The target was a ferritin-like diiron domain-containing protein from Franconibacter.

Target sequence: MPTREIFQKLNAQVNREFNASHLYLRLSDWCTEHNLNGAATFLRNQAKNNVTQMMSLFDYMKQEGADPIIGATPVSACDCRSLEELFLRTLEDLKQRSASLSDLTLLAKDCHDDATCRVLESLAASHAENRQFLQALLEEVRAASREGVPLADTDRGFLNLVNYEHHSSV

Starting minibinder sequence: DDDDEEFVEHVIVIIAVFFGKDLTDEEIENLDDELMKELLELLKENFPNKYKELEERELIDKIDKEKLKKYLKIFKDD

Modelled complex:
Amino acid sequence: MPTREIFQKLNAQVNREFNASHLYLRLSDWCTEHNLNGAATFLRNQAKNNVTQMMSLFDYMKQEGADPIIGATPVSACDCRSLEELFLRTLEDLKQRSASLSDLTLLAKDCHDDATCRVLESLAASHAENRQFLQALLEEVRAASREGVPLADTDRGFLNLVNYEHHSSV
Amino acid sequence: DDDDEEFVEHVIVIIAVFFGKDLTDEEIENLDDELMKELLELLKENFPNKYKELEERELIDKIDKEKLKKYLKIFKDD
Repeated sequence: MPTREIFQKLNAQVNREFNASHLYLRLSDWCTEHNLNGAATFLRNQAKNNVTQMMSLFDYMKQEGADPIIGATPVSACDCRSLEELFLRTLEDLKQRSASLSDLTLLAKDCHDDATCRVLESLAASHAENRQFLQALLEEVRAASREGVPLADTDRGFLNLVNYEHHSSV
Repeated sequence: DDDDEEFVEHVIVIIAVFFGKDLTDEEIENLDDELMKELLELLKENFPNKYKELEERELIDKIDKEKLKKYLKIFKDD
């Protein structure tokens, strides 16, 4: 059974993951408002995938006898002015969530809490995949800017990437 | 105000994430007063502090049904 400190950090991680899903929904809405339907679809799919991973952690806590708490409303001050800023924001958010997850995983290992370690390692694998996709999308945006490719054409390319990702097992 | 709008959106996401999977396409599309009452009861049972804050700030009637419907559709079962 997880220690009290591990439960507190698990709950903090649940909230970080929930807040990320909310962030993705807000950024997807921004994309829709700017006729970037490829990016919007990608971000909706990311929100869904992140909720699935968050719920695995939430359900694990309940299985182990804790009652997870969804905390205060997150800071809403992200005003994106470009698709580049949008993907930079998602990468910074993911970096912060991964750092806290790594610290929690080290604590679980030090406590010899193997069940918690396995759950956290599954989430870490998901974070690594998400990082690779977000980095690739950021590079696509930067390359398009350097080459003078219209934003609408770049966004159409995201629809192709989303359709390919949908056919993959993740 | 902006703080109220952010809080209501936060609650909408909670409802969609935690309660949307069990709804049918027809229930979500219709999102009638009876379903809204059921969703608010689920919120009260599972997230009592959030419900109490909605009530105290007089925001229950301010829930954007179109945004709620949109997010329910996103988190509905595949």

All structures and outcomes described here are computed predictions, plausible but untested by experiment.

## Round 1: position 18

Substituting F to L at position 18 of the binder gave a large predicted loss against the starting design, which served as the reference. Binder F18, in helix 1, had nestled among target F18, M54, M55, F58 and I70, whereas leucine reached only M55. The smaller side chain probably left this hydrophobic patch underfilled.

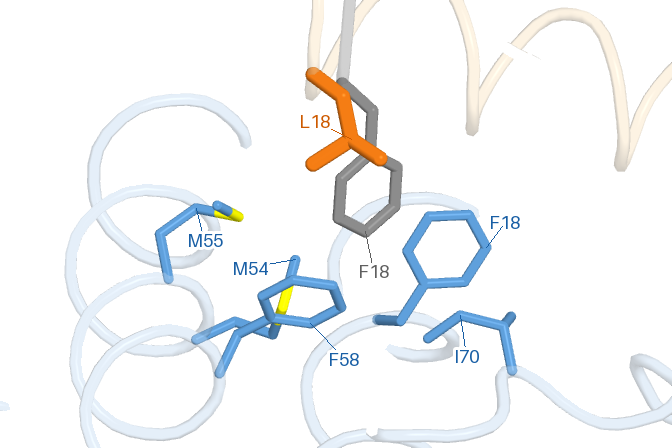
F to L at binder position 18, with the old side chain in gray, the new one in orange and target F18, M54, M55, F58 and I70 in blue. Only one of the repeated predictions is pictured each time, with dashes for its possible hydrogen bonds; the text follows the consensus of the predictions, so the two can differ.

## Round 2: positions 18 and 50

Combining F to A at position 18 with K to G at position 50 led to a large predicted loss. The variant could not be placed reliably on the target. Alanine removed the aromatic ring, while glycine removed a side chain resting on target I70 and may have loosened binder helix 4. Their effects could not be separated.

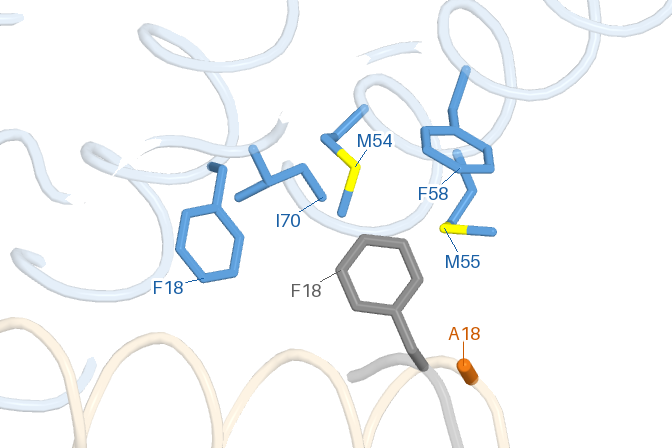
F to A at binder position 18, with target F18, M54, M55, F58 and I70.

## Round 3: positions 17 and 71

A large predicted loss followed V to P at position 17 and Y to R at position 71. No dependable pose emerged. In the reference, binder V17 touched target F18 and V51, and binder Y71, in helix 5, lay against target L25 and hydrogen-bonded to D29. Proline may have distorted helix 1, and charged arginine may have suited the target leucine poorly.

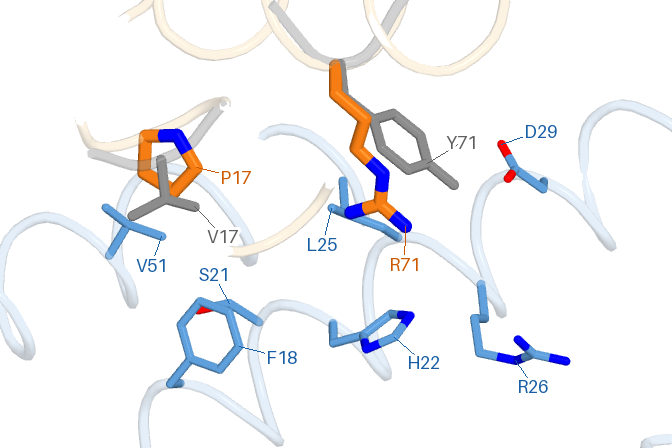
V to P at binder position 17 and Y to R at position 71, overlaid on the reference pose, with target F18, L25, D29 and V51.

## Round 4: positions 71 and 74

Y to F at position 71 and I to L at position 74 together produced a predicted loss. Binder F71 still met target L25 but lacked the hydroxyl that had bonded to D29. Binder L74 retained target K48 while giving up L25 and R44, and binder V13 lost target H22 and L25. Sparser packing around target L25 may have contributed.

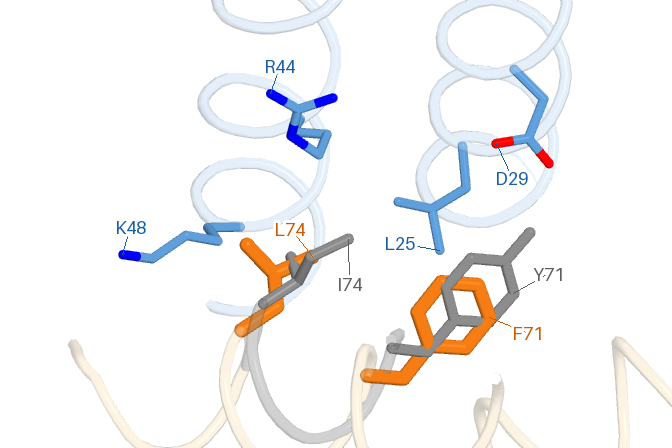
I to L at binder position 74 and Y to F at position 71, with target L25, D29, R44 and K48.

## Round 5: positions 13 and 70

With V to F at position 13 and K to F at position 70, the prediction was essentially unchanged, and the reference was retained. Binder F13 kept valine's contacts with target F18, H22 and L25 and added S21. Binder F70 only grazed the target, and target D29 lost both its salt bridge to binder K70 and its hydrogen bond to binder Y71. Added packing may have offset the missing polar contacts.

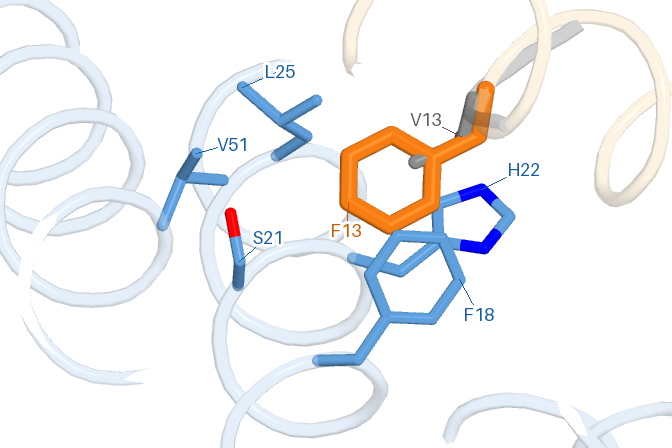
V to F at binder position 13, with target F18, S21, H22 and L25.

## Round 6: position 47

The single substitution F to Y at position 47 caused a large predicted loss. This binder loop residue touched target I70 before and after. Elsewhere, binder F18, Y71 and F75 lost contacts with target F18, D29 and A47, respectively. The hydroxyl may have been awkward to accommodate in nonpolar surroundings, but the local contacts did not explain the size of the loss.

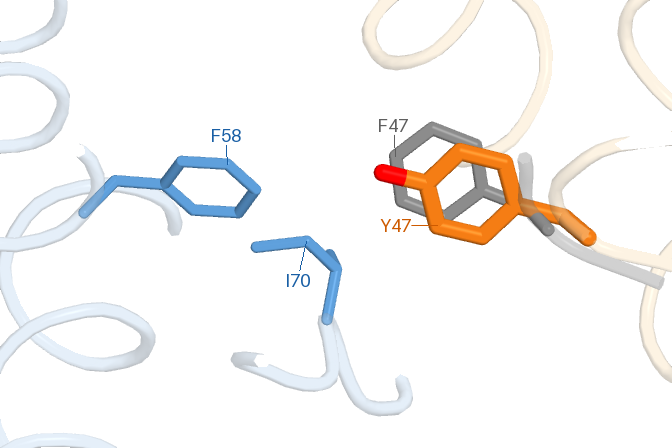
F to Y at binder position 47, with target F58 and I70.

## Round 7: positions 13 and 75

Pairing V to Q at position 13 with F to Y at position 75 resulted in a predicted loss. Both new side chains hydrogen-bonded to target S21, but binder Q13 no longer reached target L25, and binder Y75, in helix 5, parted from target A47 and K48. The new bonds apparently did not repay the lost packing and the cost of drawing polar groups out of water.

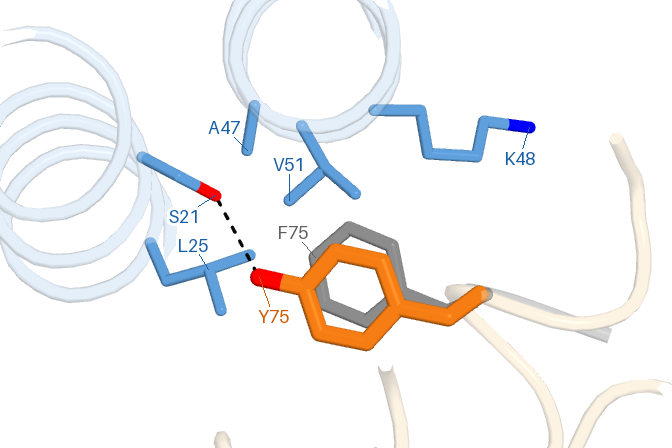
F to Y at binder position 75, with target S21, L25, A47, K48 and V51.

## Round 8: position 9

For E to N at position 9, a loss was predicted. Binder E9, in helix 1, had formed a salt bridge with target R26 and both touched and hydrogen-bonded to H22. The shorter, neutral asparagine merely brushed target H22. Glutamate's interactions therefore seemed to outweigh any repulsion from nearby target D29.

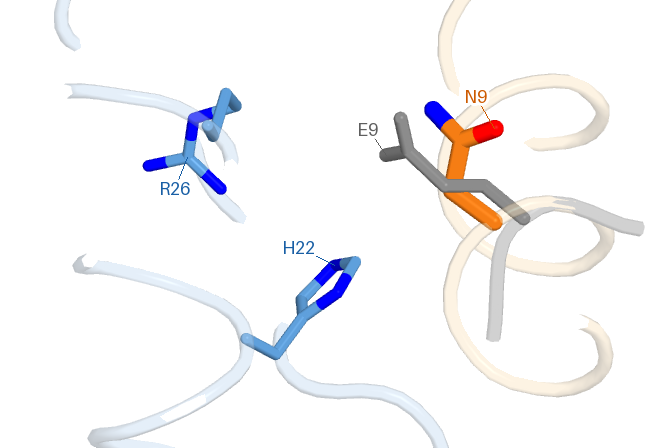
E to N at binder position 9, with target H22 and R26.

## Round 9: positions 6 and 47

E to D at position 6, made alongside F to L at position 47, gave a predicted loss. Binder D6, in helix 1, preserved the salt bridge to target R26 but not the contacts with S76. Binder L47 made no lasting contact where phenylalanine had met target I70. This round alone could not assign the loss to either substitution.

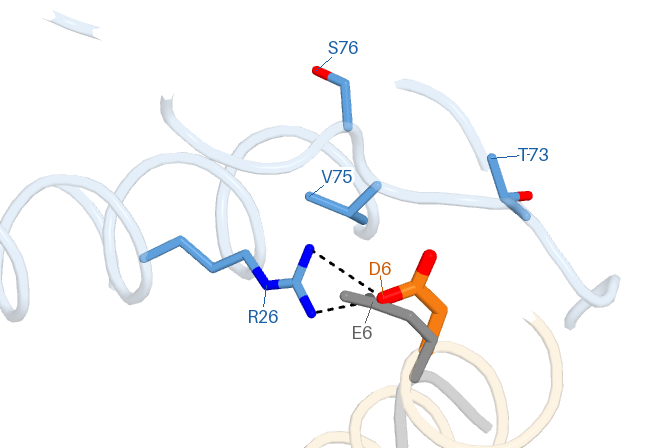
E to D at binder position 6, with target R26 and S76.

## Round 10: positions 18 and 71

The variant carrying F to L at position 18 and Y to I at position 71 showed a large predicted loss. Its placement on the target was uncertain. Leucine at binder position 18 had already been damaging alone, so any further cost of removing the tyrosine beside target L25 and D29 could not be judged.

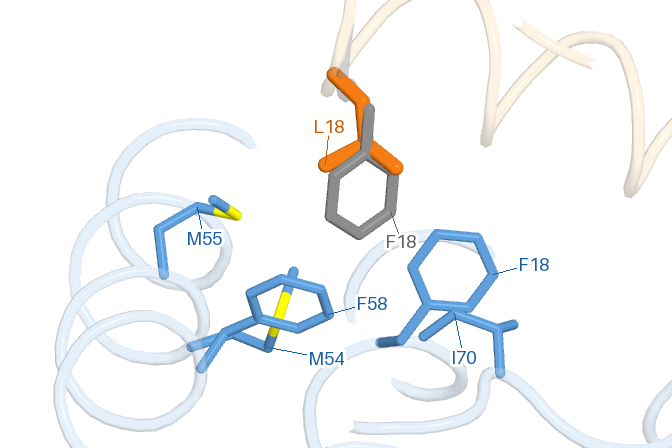
F to L at binder position 18, overlaid on the reference pose, with target F18, M54, M55, F58 and I70.

## Round 11: positions 18 and 71

When F to A at position 18 was joined by Y to K at position 71, the predicted loss was large. Again, no reliable binding arrangement was found. Lysine could in principle pair with target D29, but nothing suggested that it compensated for removing the ring from the hydrophobic patch around target M54 and F58.

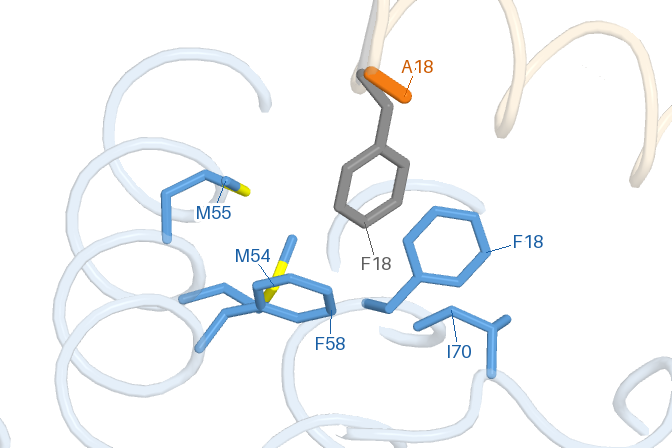
F to A at binder position 18, overlaid on the reference pose, with target F18, M54, M55, F58 and I70.

## Round 12: position 50

The charge reversal K to E at position 50 left the prediction about level and was not carried forward. Binder K50 had rested on target I70 and hydrogen-bonded to the G71 backbone, whereas glutamate only skimmed that loop. Binder F7 and H10 picked up target A72 as some other contacts lapsed. The lysine thus appeared dispensable.

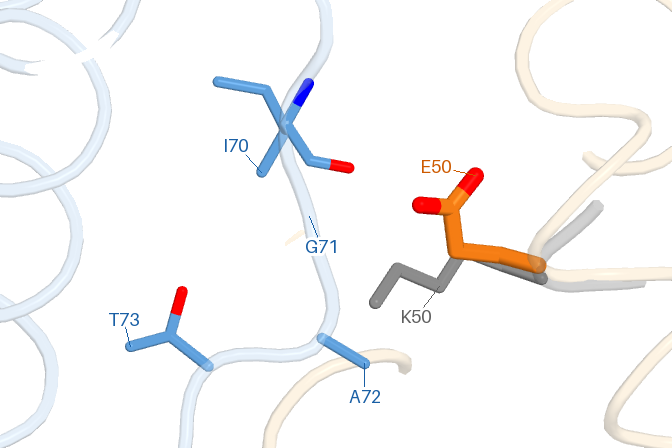
K to E at binder position 50, with target I70, G71 and A72.

## Round 13: position 9

Substituting E to G at position 9 brought a predicted loss. The salt bridge from this position to target R26 disappeared, along with most contact with H22, and new contacts made by binder E6 and H10 did not make up the difference. As with asparagine, removal of the carboxylate was a likely cause, and glycine may also have weakened the helix.

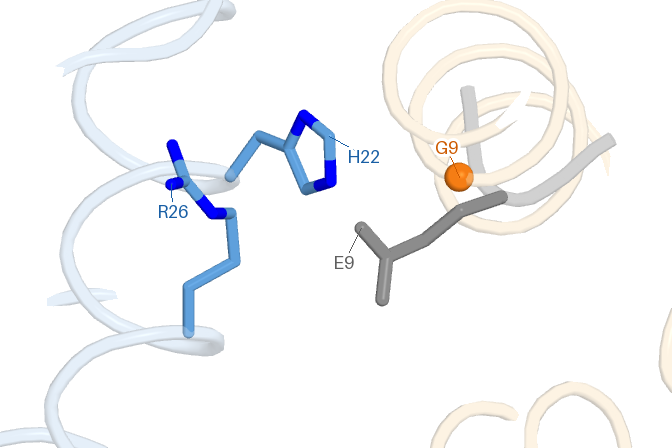
E to G at binder position 9, with target H22 and R26.

## Round 14: position 6

On its own, E to D at position 6 yielded a predicted gain, and the variant became the reference. Aspartate held the salt bridge to target R26 and released S76, while binder F18 lost touch with target F18. These contacts did not explain the gain. The result did, however, implicate F to L at position 47 in the loss of round 9.

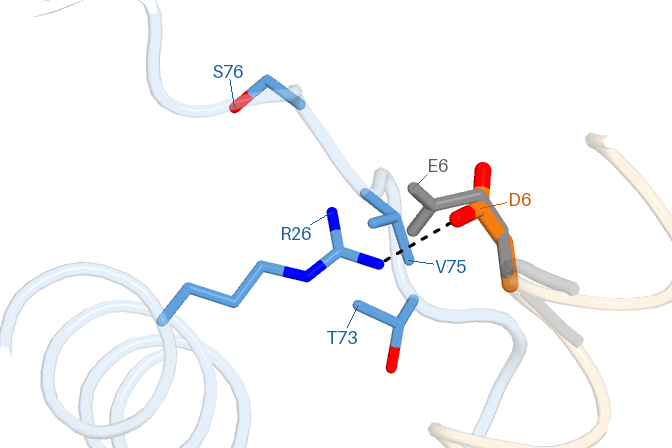
E to D at binder position 6, with target R26, T73, V75 and S76.

## Round 15: positions 13 and 50

V to A at position 13 and K to I at position 50 produced a predicted gain, and both joined binder D6 in the reference. Binder A13 kept target H22 but no longer reached F18 or L25. Binder I50 exchanged a hydrogen bond to the target G71 backbone for nonpolar contact with A72.

Binder F7 and H10 also met target A72, and binder D6 reached target P74, although binder E9 lost its hydrogen bond to target H22. The binder may have settled more closely against the target loop, but neither substitution could be credited alone.

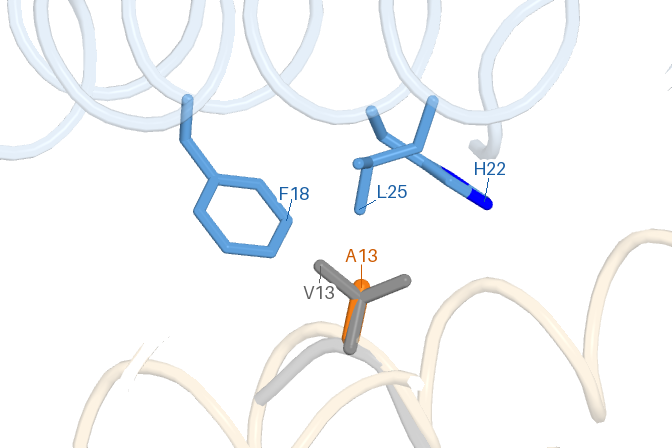
V to A at binder position 13, with target F18, H22 and L25.

## Round 16: positions 73 and 78

Introducing K to E at position 73 and D to N at position 78 gave a large predicted loss against the new reference. Binder position 73, in helix 5, had no persistent target contact in either form. The terminal N78 lost aspartate's salt bridge to target K48 but gained contact with target V51 and a hydrogen bond to T52. The missing charge pair or altered electrostatics within the binder could have been responsible.

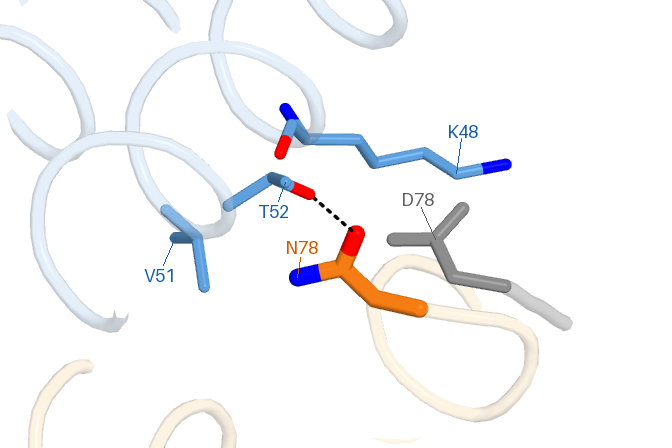
D to N at binder position 78, with target K48, V51 and T52.

## Round 17: position 17

For V to I at position 17, the outcome was a large predicted loss. Valine had touched target F18 and V51, whereas isoleucine retained only V51. The extra carbon may have been too much for a closely fitted site, disturbing how helix 1 sat on the target.

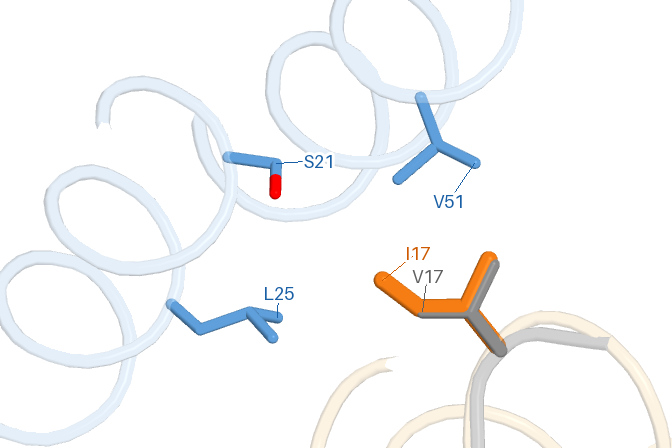
V to I at binder position 17, with the earlier binder overlaid on the new pose beside target S21, L25 and V51.

## Round 18: positions 7 and 47

F to W at position 7, together with F to L at position 47, ended in a large predicted loss. The variant had no well-defined pose. In the reference, binder F7, in helix 1, lay against target A72, and binder F47 against target F58 and I70. Leucine had already appeared unfavorable at position 47, so the contribution of the bulkier tryptophan remained unresolved.

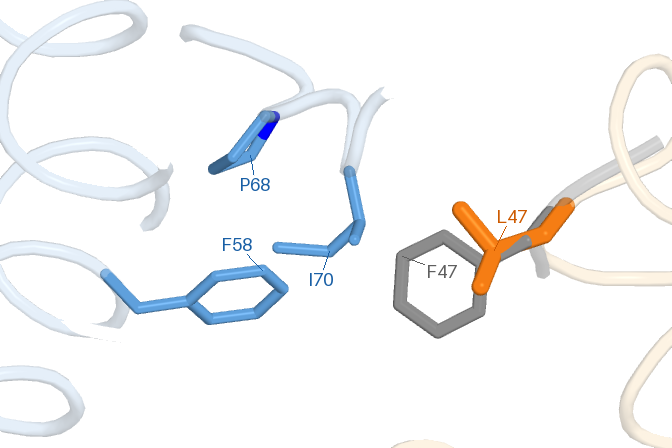
F to L at binder position 47, overlaid on the reference pose, with target F58, P68 and I70.

## Final design

The best design was that of round 15, which carried E to D at position 6, V to A at position 13 and K to I at position 50. It showed a large predicted gain over the start, and its interface was modelled with confidence.

Final sequence: DDDDEDFVEHVIAIIAVFFGKDLTDEEIENLDDELMKELLELLKENFPNIYKELEERELIDKIDKEKLKKYLKIFKDD

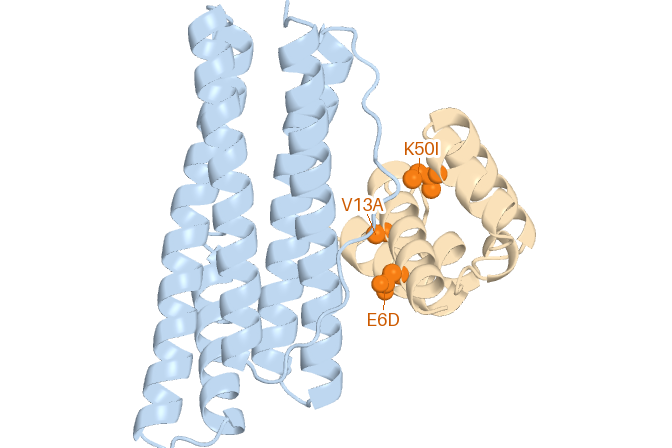
The whole final complex, with the target in pale blue, the binder in pale orange and side chains that differ from the start as orange spheres.

## What the predictions favored

The predictions favored a closely fitted nonpolar core, with binder I14, V17, F18 and F47 covering target F18, V51, M54, M55, F58 and I70. Phenylalanine was preferred at binder positions 18 and 47, and valine at 17, while position 14 was not varied. Binder Y71, I74 and F75 extended this surface over target L25 and K48, although they were altered only in paired substitutions.

Around the core, the favored design paired binder D6 and E9 with target R26, binder D78 with target K48, and binder K70 with target D29. Single substitutions supported aspartate at position 6 and glutamate at position 9, whereas evidence for the other charges was weaker. Small alanine at binder position 13 and nonpolar isoleucine at 50 were favored in combination.

The predictions argued against shrinking the aromatic side chains at binder positions 18 and 47, adding a hydroxyl at 47, enlarging V17 or removing the charge at 9. Less certainly, they also disfavored proline within helix 1 and exchanging nonpolar packing for hydrogen bonds to target S21.